The starting design was a 124-residue nanobody (VHH) that could not be placed with confidence on its target, a Mesorhizobium protein containing the ligand-binding domain of the AsnC/Lrp transcription regulators. All structures and binding effects described here came from computational prediction, not from experiments.

Target sequence: MIQAGKTGLDDFMSISDERPIGCPQTVIVEVTAKSGKLDLLDGMKRRFLNCPQVQQCYHVTGEADFILLINTRDMGEYTSLTRQLFFKEGNVKSFRTCVIMEEVKSVGPIPL

Starting design: QVQLVESGGGLVQPGGSLRLSCAASGFTSFPIEYGWFRQDPGKEREFVAALDVLFGDTAYADSVKGRFTISRDNAKNTLYLQMNNPKPEDTAVYYCARNDRFTFDYGAEEFEYWGQGTQVTVSS

Co-folded model of the target and the binder:
């Protein structure tokens, strides 16, 4: 911060003090797999693909193995979702949560 | 830019108490884990206590269970270590640590951000 301006709702633990409880949350999640074996990675892909809150999922190069864009109603829903997505499968070494502070640019309509 | 700053260290007598503080500033990422570590000269950093922000769980080294308590004040963005009944073997430099990744253990190598340390000396 400061991020100037208003102090928001105080009953929500957030990166920004202005984030109120109950606001939709969009997060980027970096997931690192324990094993790179194709069958284990395919299992992870299927789980991410079948989760409605996972809006985007990329298998990437670098330190992380997957980048997810996840929409949830609030942080409580997100916390529950991490248990379904990352604990249940057993091939997750770690994950990092990056809460989107501002959408500086997003995908526009396809030009014709 | 990002910073963890420990305070509250110093000299304490056996049977006393001391509370360490760690102020976090400049972070825009979501914190997942906080920890306290300590280090004697010439040795590796030793785990003391950890707090998982996502699930609210705490963990303690066996040597400090029942005597030390980790806690966090979200409104002040401050992590605490309450040190009750300190012993001479608790003498060390204490480090605050933070990790924005969830991992399944509390090894020092998993923590991304570290404070500069604060000295705690328990008189014999």
């Amino acid at each position: 911060m400061i991020q100037a301006g208003k102090t928001g709702l105080d009953d929500f633990m957030s990166i920004s003090d202005e984030r109120p409880i109950g606001c939709p949350q969009t997060v980027i999640v970096e997931v690192t797999a324990k094993s790179g074996k194709l069958d284990l990675l395919d299992g992870m892909k299927r789980r991410f693909l079948n989760c409605p809150q996972v809006q985007q999922c990329y298998h990437v190069t670098g330190e992380a193995d997957f980048i997810l864009l996840i929409n949830t109603r609030d942080m409580g829903e997100y916390t529950s979702l991490t248990r379904q997505l990352f604990f249940k499968e057993g091939n997750v070494k770690s994950f990092r949560t990056c809460v989107i502070m501002e959408e500086v640019k997003s995908v526009g309509p396809i030009p014709l | 830019q990002v910073q963890l700053v420990e305070s509250g260290g110093g000299l304490v007598q056996p049977g006393g108490s001391l509370r360490l503080s760690c102020a976090a500033s400049g972070f825009t990422s979501f914190p997942i884990e906080y920890g306290w570590f300590r280090q004697d000269p010439g040795k590796e950093r030793e785990f003391v206590a950890a707090l998982d922000v996502l699930f609210g769980d705490t963990a303690y080294a066996d040597s400090v269970k029942g005597r030390f308590t980790i806690s966090r004040d979200n409104a002040k963005n401050t992590l605490y270590l309450q040190m009750n009944n300190p012993k001479p073997e608790d003498t060390a430099v204490y480090y605050c640590a933070r990790n924005d990744r969830f991992t399944f253990d509390y090894g020092a190598e998993e923590f991304e951000y570290w404070g500069q340390g604060t000295q705690v000396t328990v008189s014999s």

Residues are numbered sequentially along each chain, not by an antibody scheme. Every swap was made in the binder, on the best design so far, called the baseline.

## Mutant 1: S29W, F55Q

S29W enlarged a CDR1 residue and F55Q made a CDR2 residue polar; neither position had reliable contacts. Set against the baseline, the mutant came out worse in the prediction. It found no settled placement, so contacts could not explain why.

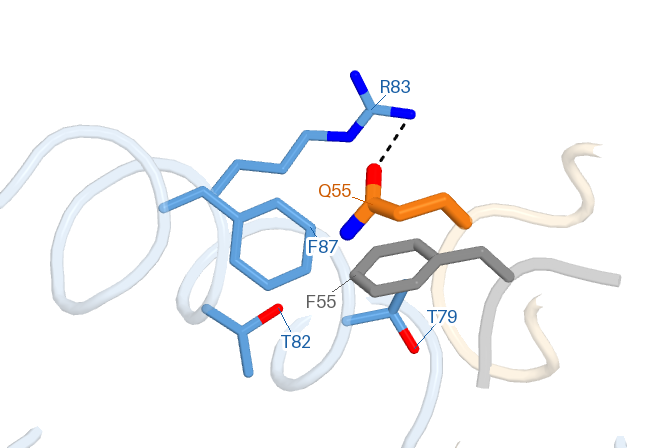
F55Q, with the old side chain gray, the new one orange, and target residues T79, T82, R83 and F87 blue. These views use one predicted model apiece and draw its polar contacts as dashes; the text counts only contacts that most of the models share.

## Mutant 2: D100N, T103L

In CDR3, D100N removed a charge and T103L a hydroxyl, at positions with no established partners. Versus the baseline, the pair was predicted to bind worse. The nanobody's placement remained uncertain.

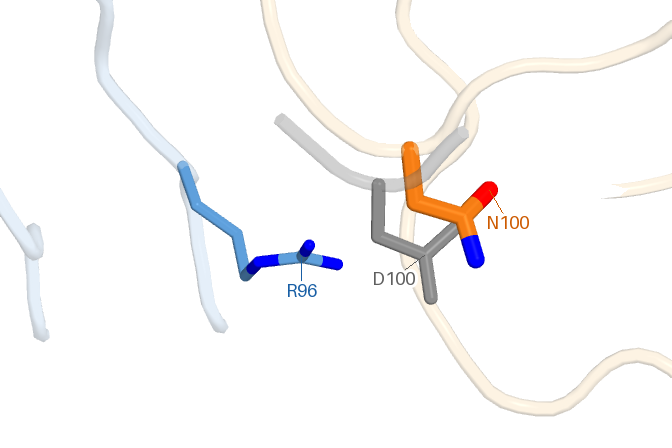
D100N beside target R96.

## Mutant 3: F55L, D100E, F102L

F55L and F102L traded rings for leucines, while D100E lengthened an acid, again with no known contacts. The prediction made this a likely poorer binder than the baseline. No dependable pose emerged to suggest a cause.

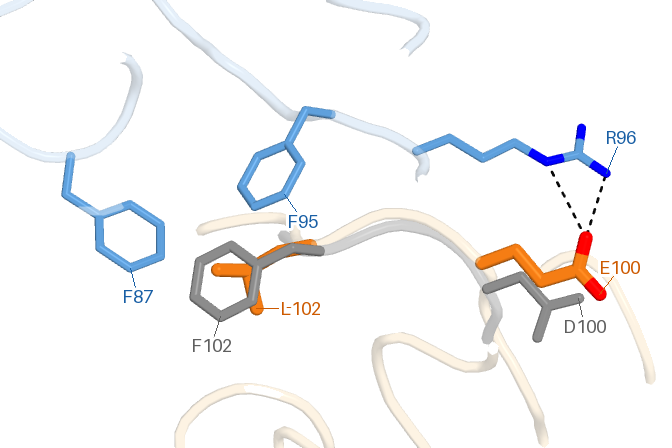
F102L and D100E near target F87, F95 and R96.

## Mutant 4: F30V, F55R, F102W

Three phenylalanines without defined partners, one in each CDR, became valine, arginine and tryptophan. As far as predicted binding went, the swaps were detrimental. The complex stayed unresolved, and the starting design remained the baseline.

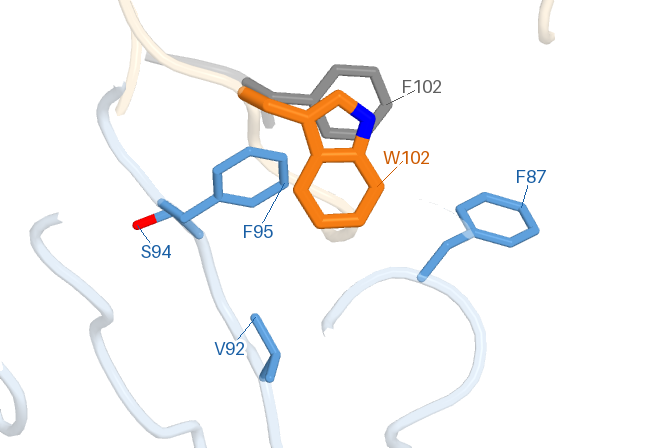
F102W with target F87, V92, S94 and F95.

## Mutant 5: P31T

P31T replaced a CDR1 proline that had no assignable contacts. Compared with the baseline, the computed result was far better, and the swap was carried forward.

The nanobody now had a defined pose, with T31 resting on target strand residues F95 and T97 and hydrogen bonding to the T97 backbone. Threonine offers a hydroxyl for an exposed strand backbone and a methyl for packing, which probably suited this spot. Releasing proline's backbone constraint may also have helped.

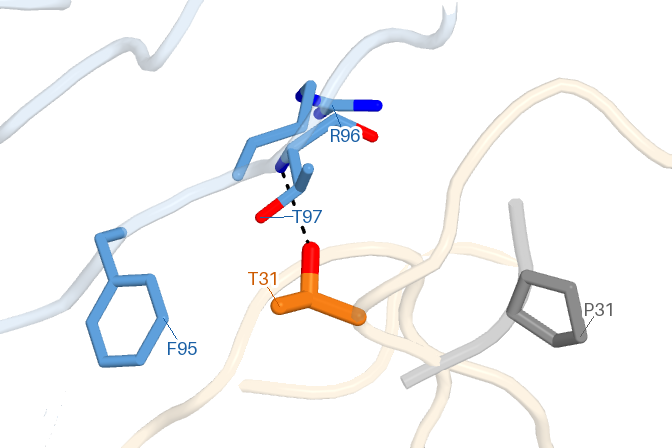
P31T near target F95, R96 and T97, with the old binder laid onto the new pose.

## Mutant 6: L54D, F55L, R101Y

Before these swaps, L54 lay against target F95, F55 against target T79, R83 and F87, and R101 against target R96. The mutant was expected to bind worse than the baseline.

The pose moved: D54 only grazed target M75 and T79, L55 lost target F87, and T31 left target F95. Y101 reached target S94 as well as R96, and F104 gained a backbone hydrogen bond with target K93. Those gains apparently did not repay the lost hydrophobic packing.

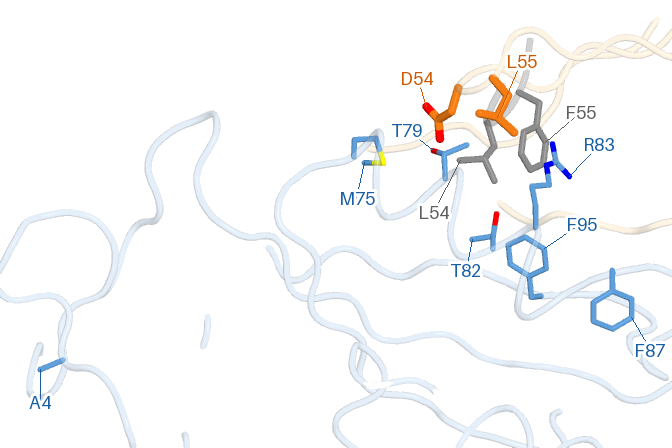
F55L and L54D with target M75, T79, R83, F87 and F95.

## Mutant 7: T31L, L54I, F104P

T31L removed the hydroxyl at target T97, L54I reshaped a contact with target F95, and F104P replaced a ring lying on target F87, V92 and K93. As modelled, this was likely a far poorer binder than the baseline. The defined pose vanished, plausibly through losing the threonine's hydrogen bond or constraining CDR3 with proline, though neither was isolated.

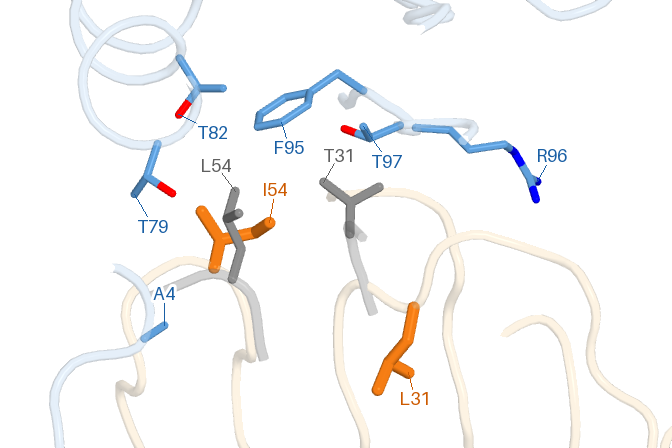
L54I and T31L laid onto the earlier pose, near target T79, T82, F95 and T97.

## Mutant 8: T28S, T31F, F104L

T28S altered a residue with no lasting contact, T31F put a ring at target F95 and T97, and F104L shrank the side chain at target F87, V92 and K93. For predicted binding, the combination was detrimental. Placement again became uncertain, consistent with a need for threonine at binder position 31, although the other swaps could have contributed.

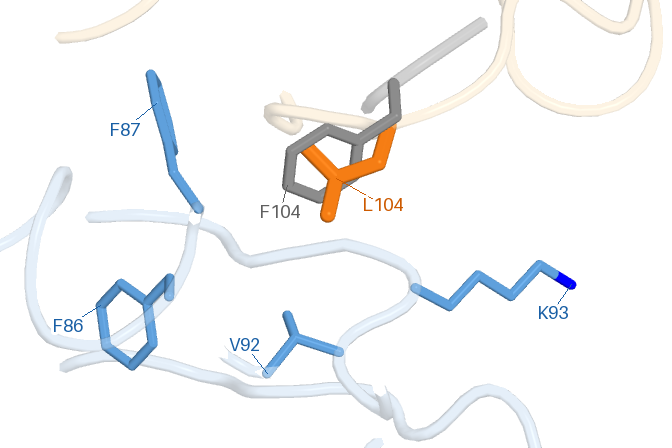
F104L beside target F86, F87, V92 and K93.

## Mutant 9: F55Y, F104W

F55Y added a hydroxyl to the ring on target T79, R83 and F87, and F104W enlarged the ring on target F87, V92 and K93. Against the baseline, the prediction was far better, and both swaps were kept.

In an adjusted pose, Y55 held target helix residues T79 and R83 and hydrogen bonded to T82, while W104 spread over target loop residues F86, F87, K88 and V92. L54 gained target T79, and F102 left target F87. The polar bond and the broader ring may both have helped.

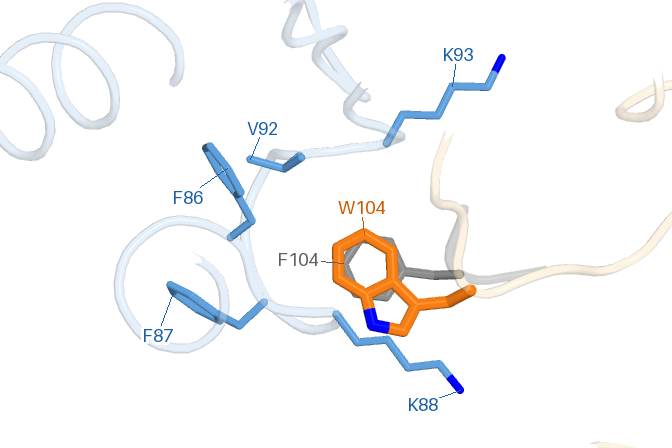
F104W with target F86, F87, K88, V92 and K93.

## Mutant 10: V53L, W104Y

V53L lengthened a residue without a regular partner, and W104Y replaced the indole covering target F86, F87, K88 and V92. Versus the baseline, the mutant was predicted to bind worse.

The binder shifted, and Y104 kept only target F87. Backbone hydrogen bonds formed from L53 to target G8 and L9 and from F30 to target T97, while F30 left target V27. Reduced loop coverage probably outweighed the new bonds.

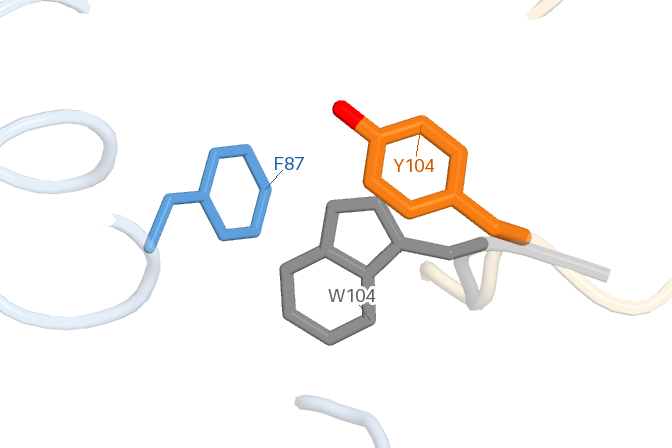
W104Y near target F87, with the old binder laid onto the new pose.

## Mutant 11: F27L, S29M, Y55F

F27L changed a residue brushing target R96, while S29M and Y55F removed hydroxyls from residues bonded to the target's T97 backbone and T82, respectively. The result was likely a poorer binder than the baseline, by prediction. Both bonds disappeared as the pose moved, a plausible cause, although F55 still lay on target T79 and R83.

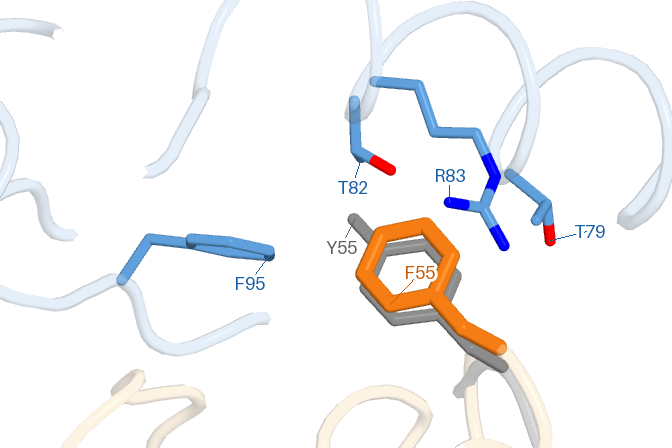
Y55F with target T79, T82, R83 and F95.

## Mutant 12: Y55L, R101T

Y55L removed the phenol at target T79, T82 and R83, and R101T shortened the residue on target R96. As far as modelled binding went, the pair was strongly detrimental.

L55 bonded through its backbone to target R83, and T101 touched target F95 and bonded to R96. However, the pose changed and the T82 bond was lost, along with packing of F30, T31 and W104 on target V27, F95 and V92, respectively. New hydrogen bonds seemingly could not replace that fit.

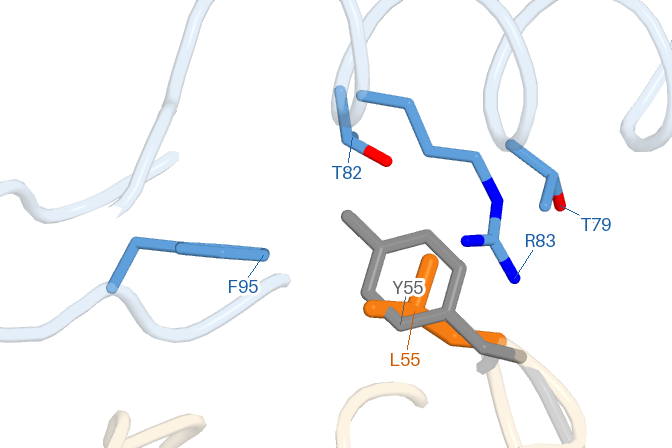
Y55L with target T79, T82, R83 and F95.

## Mutant 13: T31A

T31A trimmed the residue that sat on target F95 and T97 and bonded to the T97 backbone. Set against the baseline, the computed outcome was far worse.

A31 made no persistent contact. As the binder moved, S29 lost its own bond to target T97 and F30 left target V27. This single swap suggested that threonine anchored the surrounding CDR1, and that merely avoiding proline was not enough.

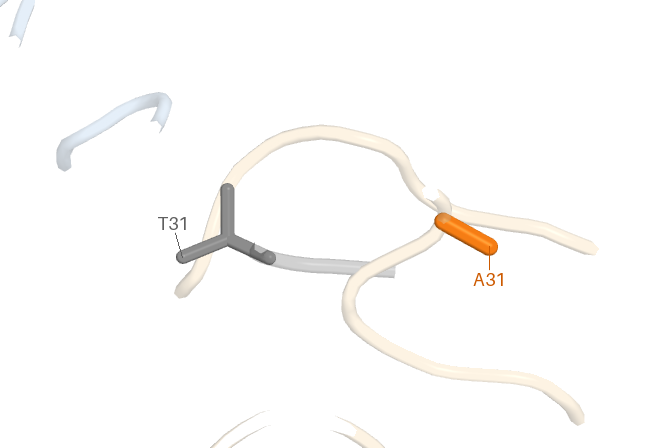
T31A, with the old binder laid onto the new pose and no target residue close enough to draw.

## Mutant 14: F27W, V53L, D57E

All three swaps enlarged peripheral residues: F27 skimmed target R96, while V53 and D57 had no stable partners. Versus the baseline, the mutant was predicted to bind better, and all three were carried forward.

E57 formed a salt bridge with target R83, probably because glutamate reaches farther than aspartate. Binder E110 also paired with target K93, while F30 left target V27. W27 and L53 made no consistent contacts, so the charge pairs were the likeliest explanation, though no swap was tested alone.

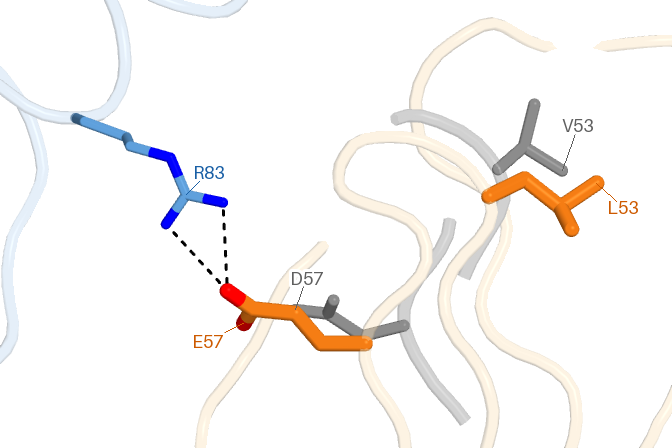
V53L and D57E with target R83.

## Mutant 15: L54N, R101G, E112F

L54N made the contact with target T79 and F95 polar. R101G removed a side chain lying along target S94, F95 and the like-charged R96, and E112F replaced an acid just touching R96. The prediction indicated a likely poorer binder than the baseline.

N54 and G101 made only glancing contacts. In the altered pose, T31 bonded to target T97 itself instead of its backbone, and E57 lost its salt bridge. New CDR1 packing on target M101 and V27 apparently did not compensate.

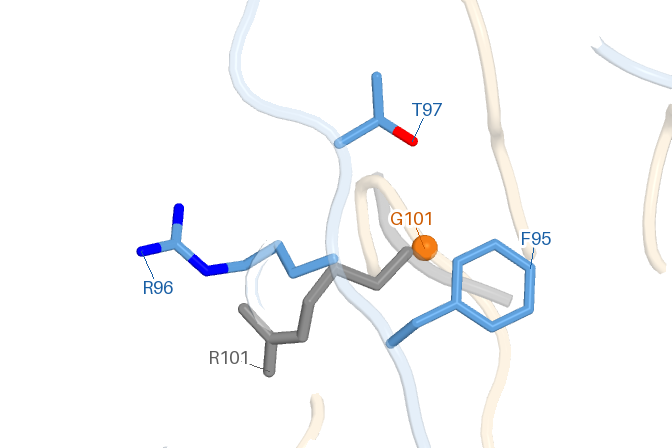
R101G near target F95, R96 and T97, with the old binder laid onto the new pose.

## Mutant 16: F30V, W104Y

F30V shrank the residue on target M75, T97 and V99, and W104Y narrowed the ring on target F86, F87, K88, V92 and K93. For expected binding, the swaps were highly detrimental. The pose shifted, V30 lost target V99, and Y104 retained only target F87. Thinner packing at both sites was the probable cost.

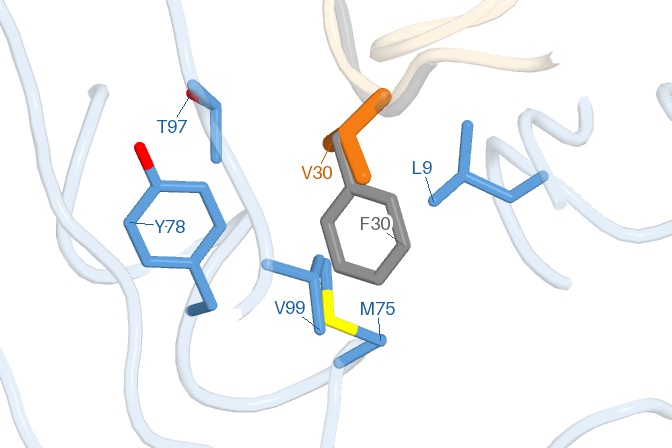
F30V near target L9, M75, Y78, T97 and V99, with the old binder laid onto the new pose.

## Mutant 17: W104Y

W104Y alone replaced the indole spanning target F86, F87, K88, V92 and K93. Compared with the baseline, it was predicted to be far worse. The binder moved and Y104 touched only target F87, suggesting that in this background the smaller ring could not cover the loop.

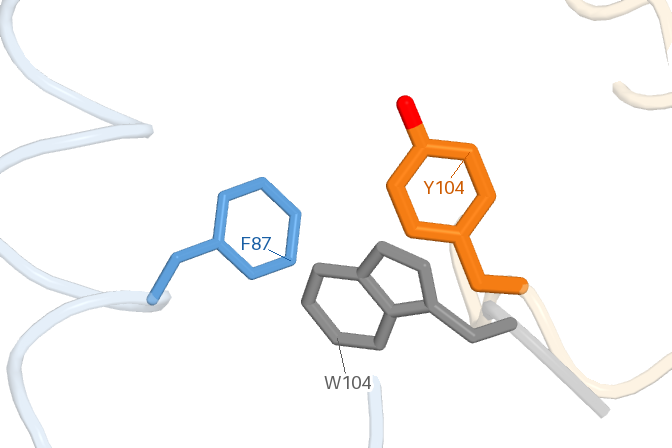
W104Y beside target F87, with the old binder laid onto the new pose.

## Mutant 18: L54T, R101A, W104V

These swaps shortened L54 on target T79 and F95, R101 on target S94 to R96, and W104 on the target loop around F87. Versus the baseline, the mutant was computed to bind far worse.

T54 disengaged, A101 kept only target R96, and V104 held only target K93, by packing and a backbone bond. Y55 and F102 reached target F87 in the changed pose, but T31 lost its hold on the strand. Too much contact surface had probably been removed.

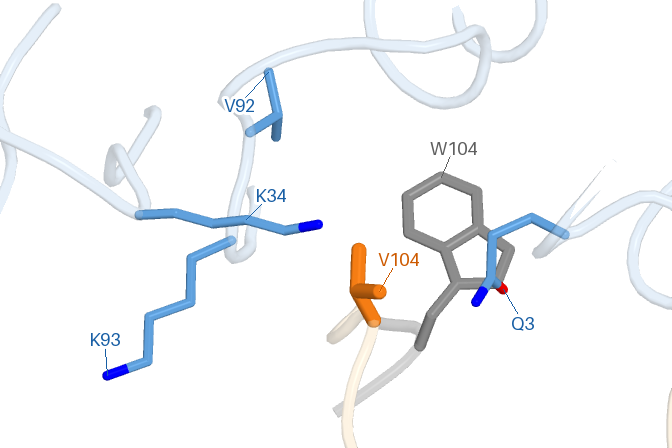
W104V near target Q3, K34, V92 and K93, with the old binder laid onto the new pose.

## Mutant 19: W27F, N99V, W104Y

W27F and N99V changed residues with no sustained target contact, and W104Y replaced the indole on target F86, F87, K88, V92 and K93. As predicted, this was likely a better binder than the baseline, and all three swaps were kept.

In a shifted pose, Y104 lay on target F87, K88, V92 and K93, hydrogen bonded to the F86 and K88 backbones, and paired its own backbone with that of K93, which T103 released. R101 gained a hydrogen bond to target S94, and D105 met target K93. Since W104Y alone had been unfavorable, one or both companion swaps probably helped seat the tyrosine. N99V may have reshaped CDR3, but the contacts did not establish this.

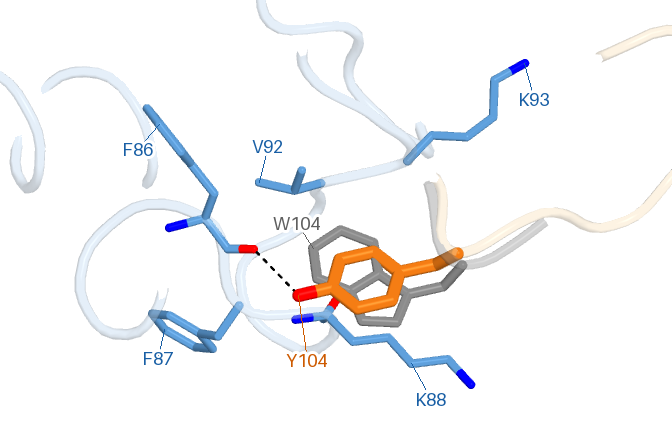
W104Y with target F86, F87, K88, V92 and K93, the old binder laid onto the new pose.

## The resulting design and the target's preferences

Mutant 19 was the best design overall, predicted to bind far better than the start and with a confidently modelled interface. It carried P31T, V53L, F55Y, D57E, N99V and F104Y.

Final design: QVQLVESGGGLVQPGGSLRLSCAASGFTSFTIEYGWFRQDPGKEREFVAALDLLYGETAYADSVKGRFTISRDNAKNTLYLQMNNPKPEDTAVYYCARVDRFTYDYGAEEFEYWGQGTQVTVSS

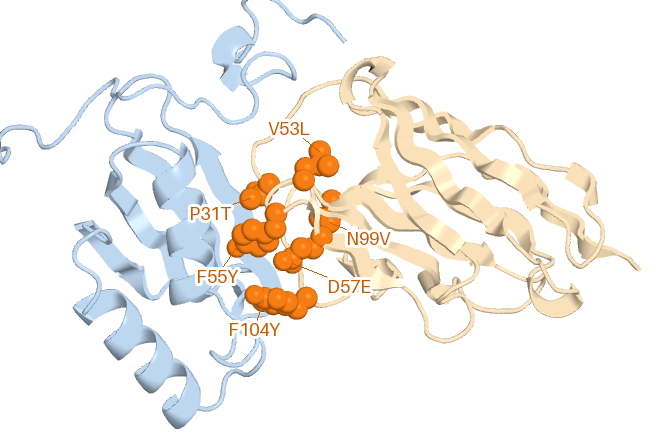
The whole final complex, with the target pale blue, the binder pale orange, and side chains that differ from the start as orange spheres.

Along the target strand, the predictions favored a small hydrogen-bonding threonine at binder position 31, against target F95 and T97. Beside it, the aromatic F30 covered target M75, Y78, T97 and V99, while the long R101 lay along target S94 to R96 and F102 paired backbones with target F95. At the helix, they favored hydrophobic L54 on target T79, tyrosine at 55 bonding to target T82, and glutamate at 57 reaching target R83, though this evidence came from combined swaps.

The target loop was best served by a large aromatic at binder position 104, with acidic E110 nearby on target K93. Tryptophan was preferred there until W27F and N99V accompanied tyrosine, so those swaps are best kept together. The predictions disfavored replacing T31, and went against mutants with polar residues at 54, no tyrosine hydroxyl at 55, short side chains at 101, or nonaromatic residues at 104.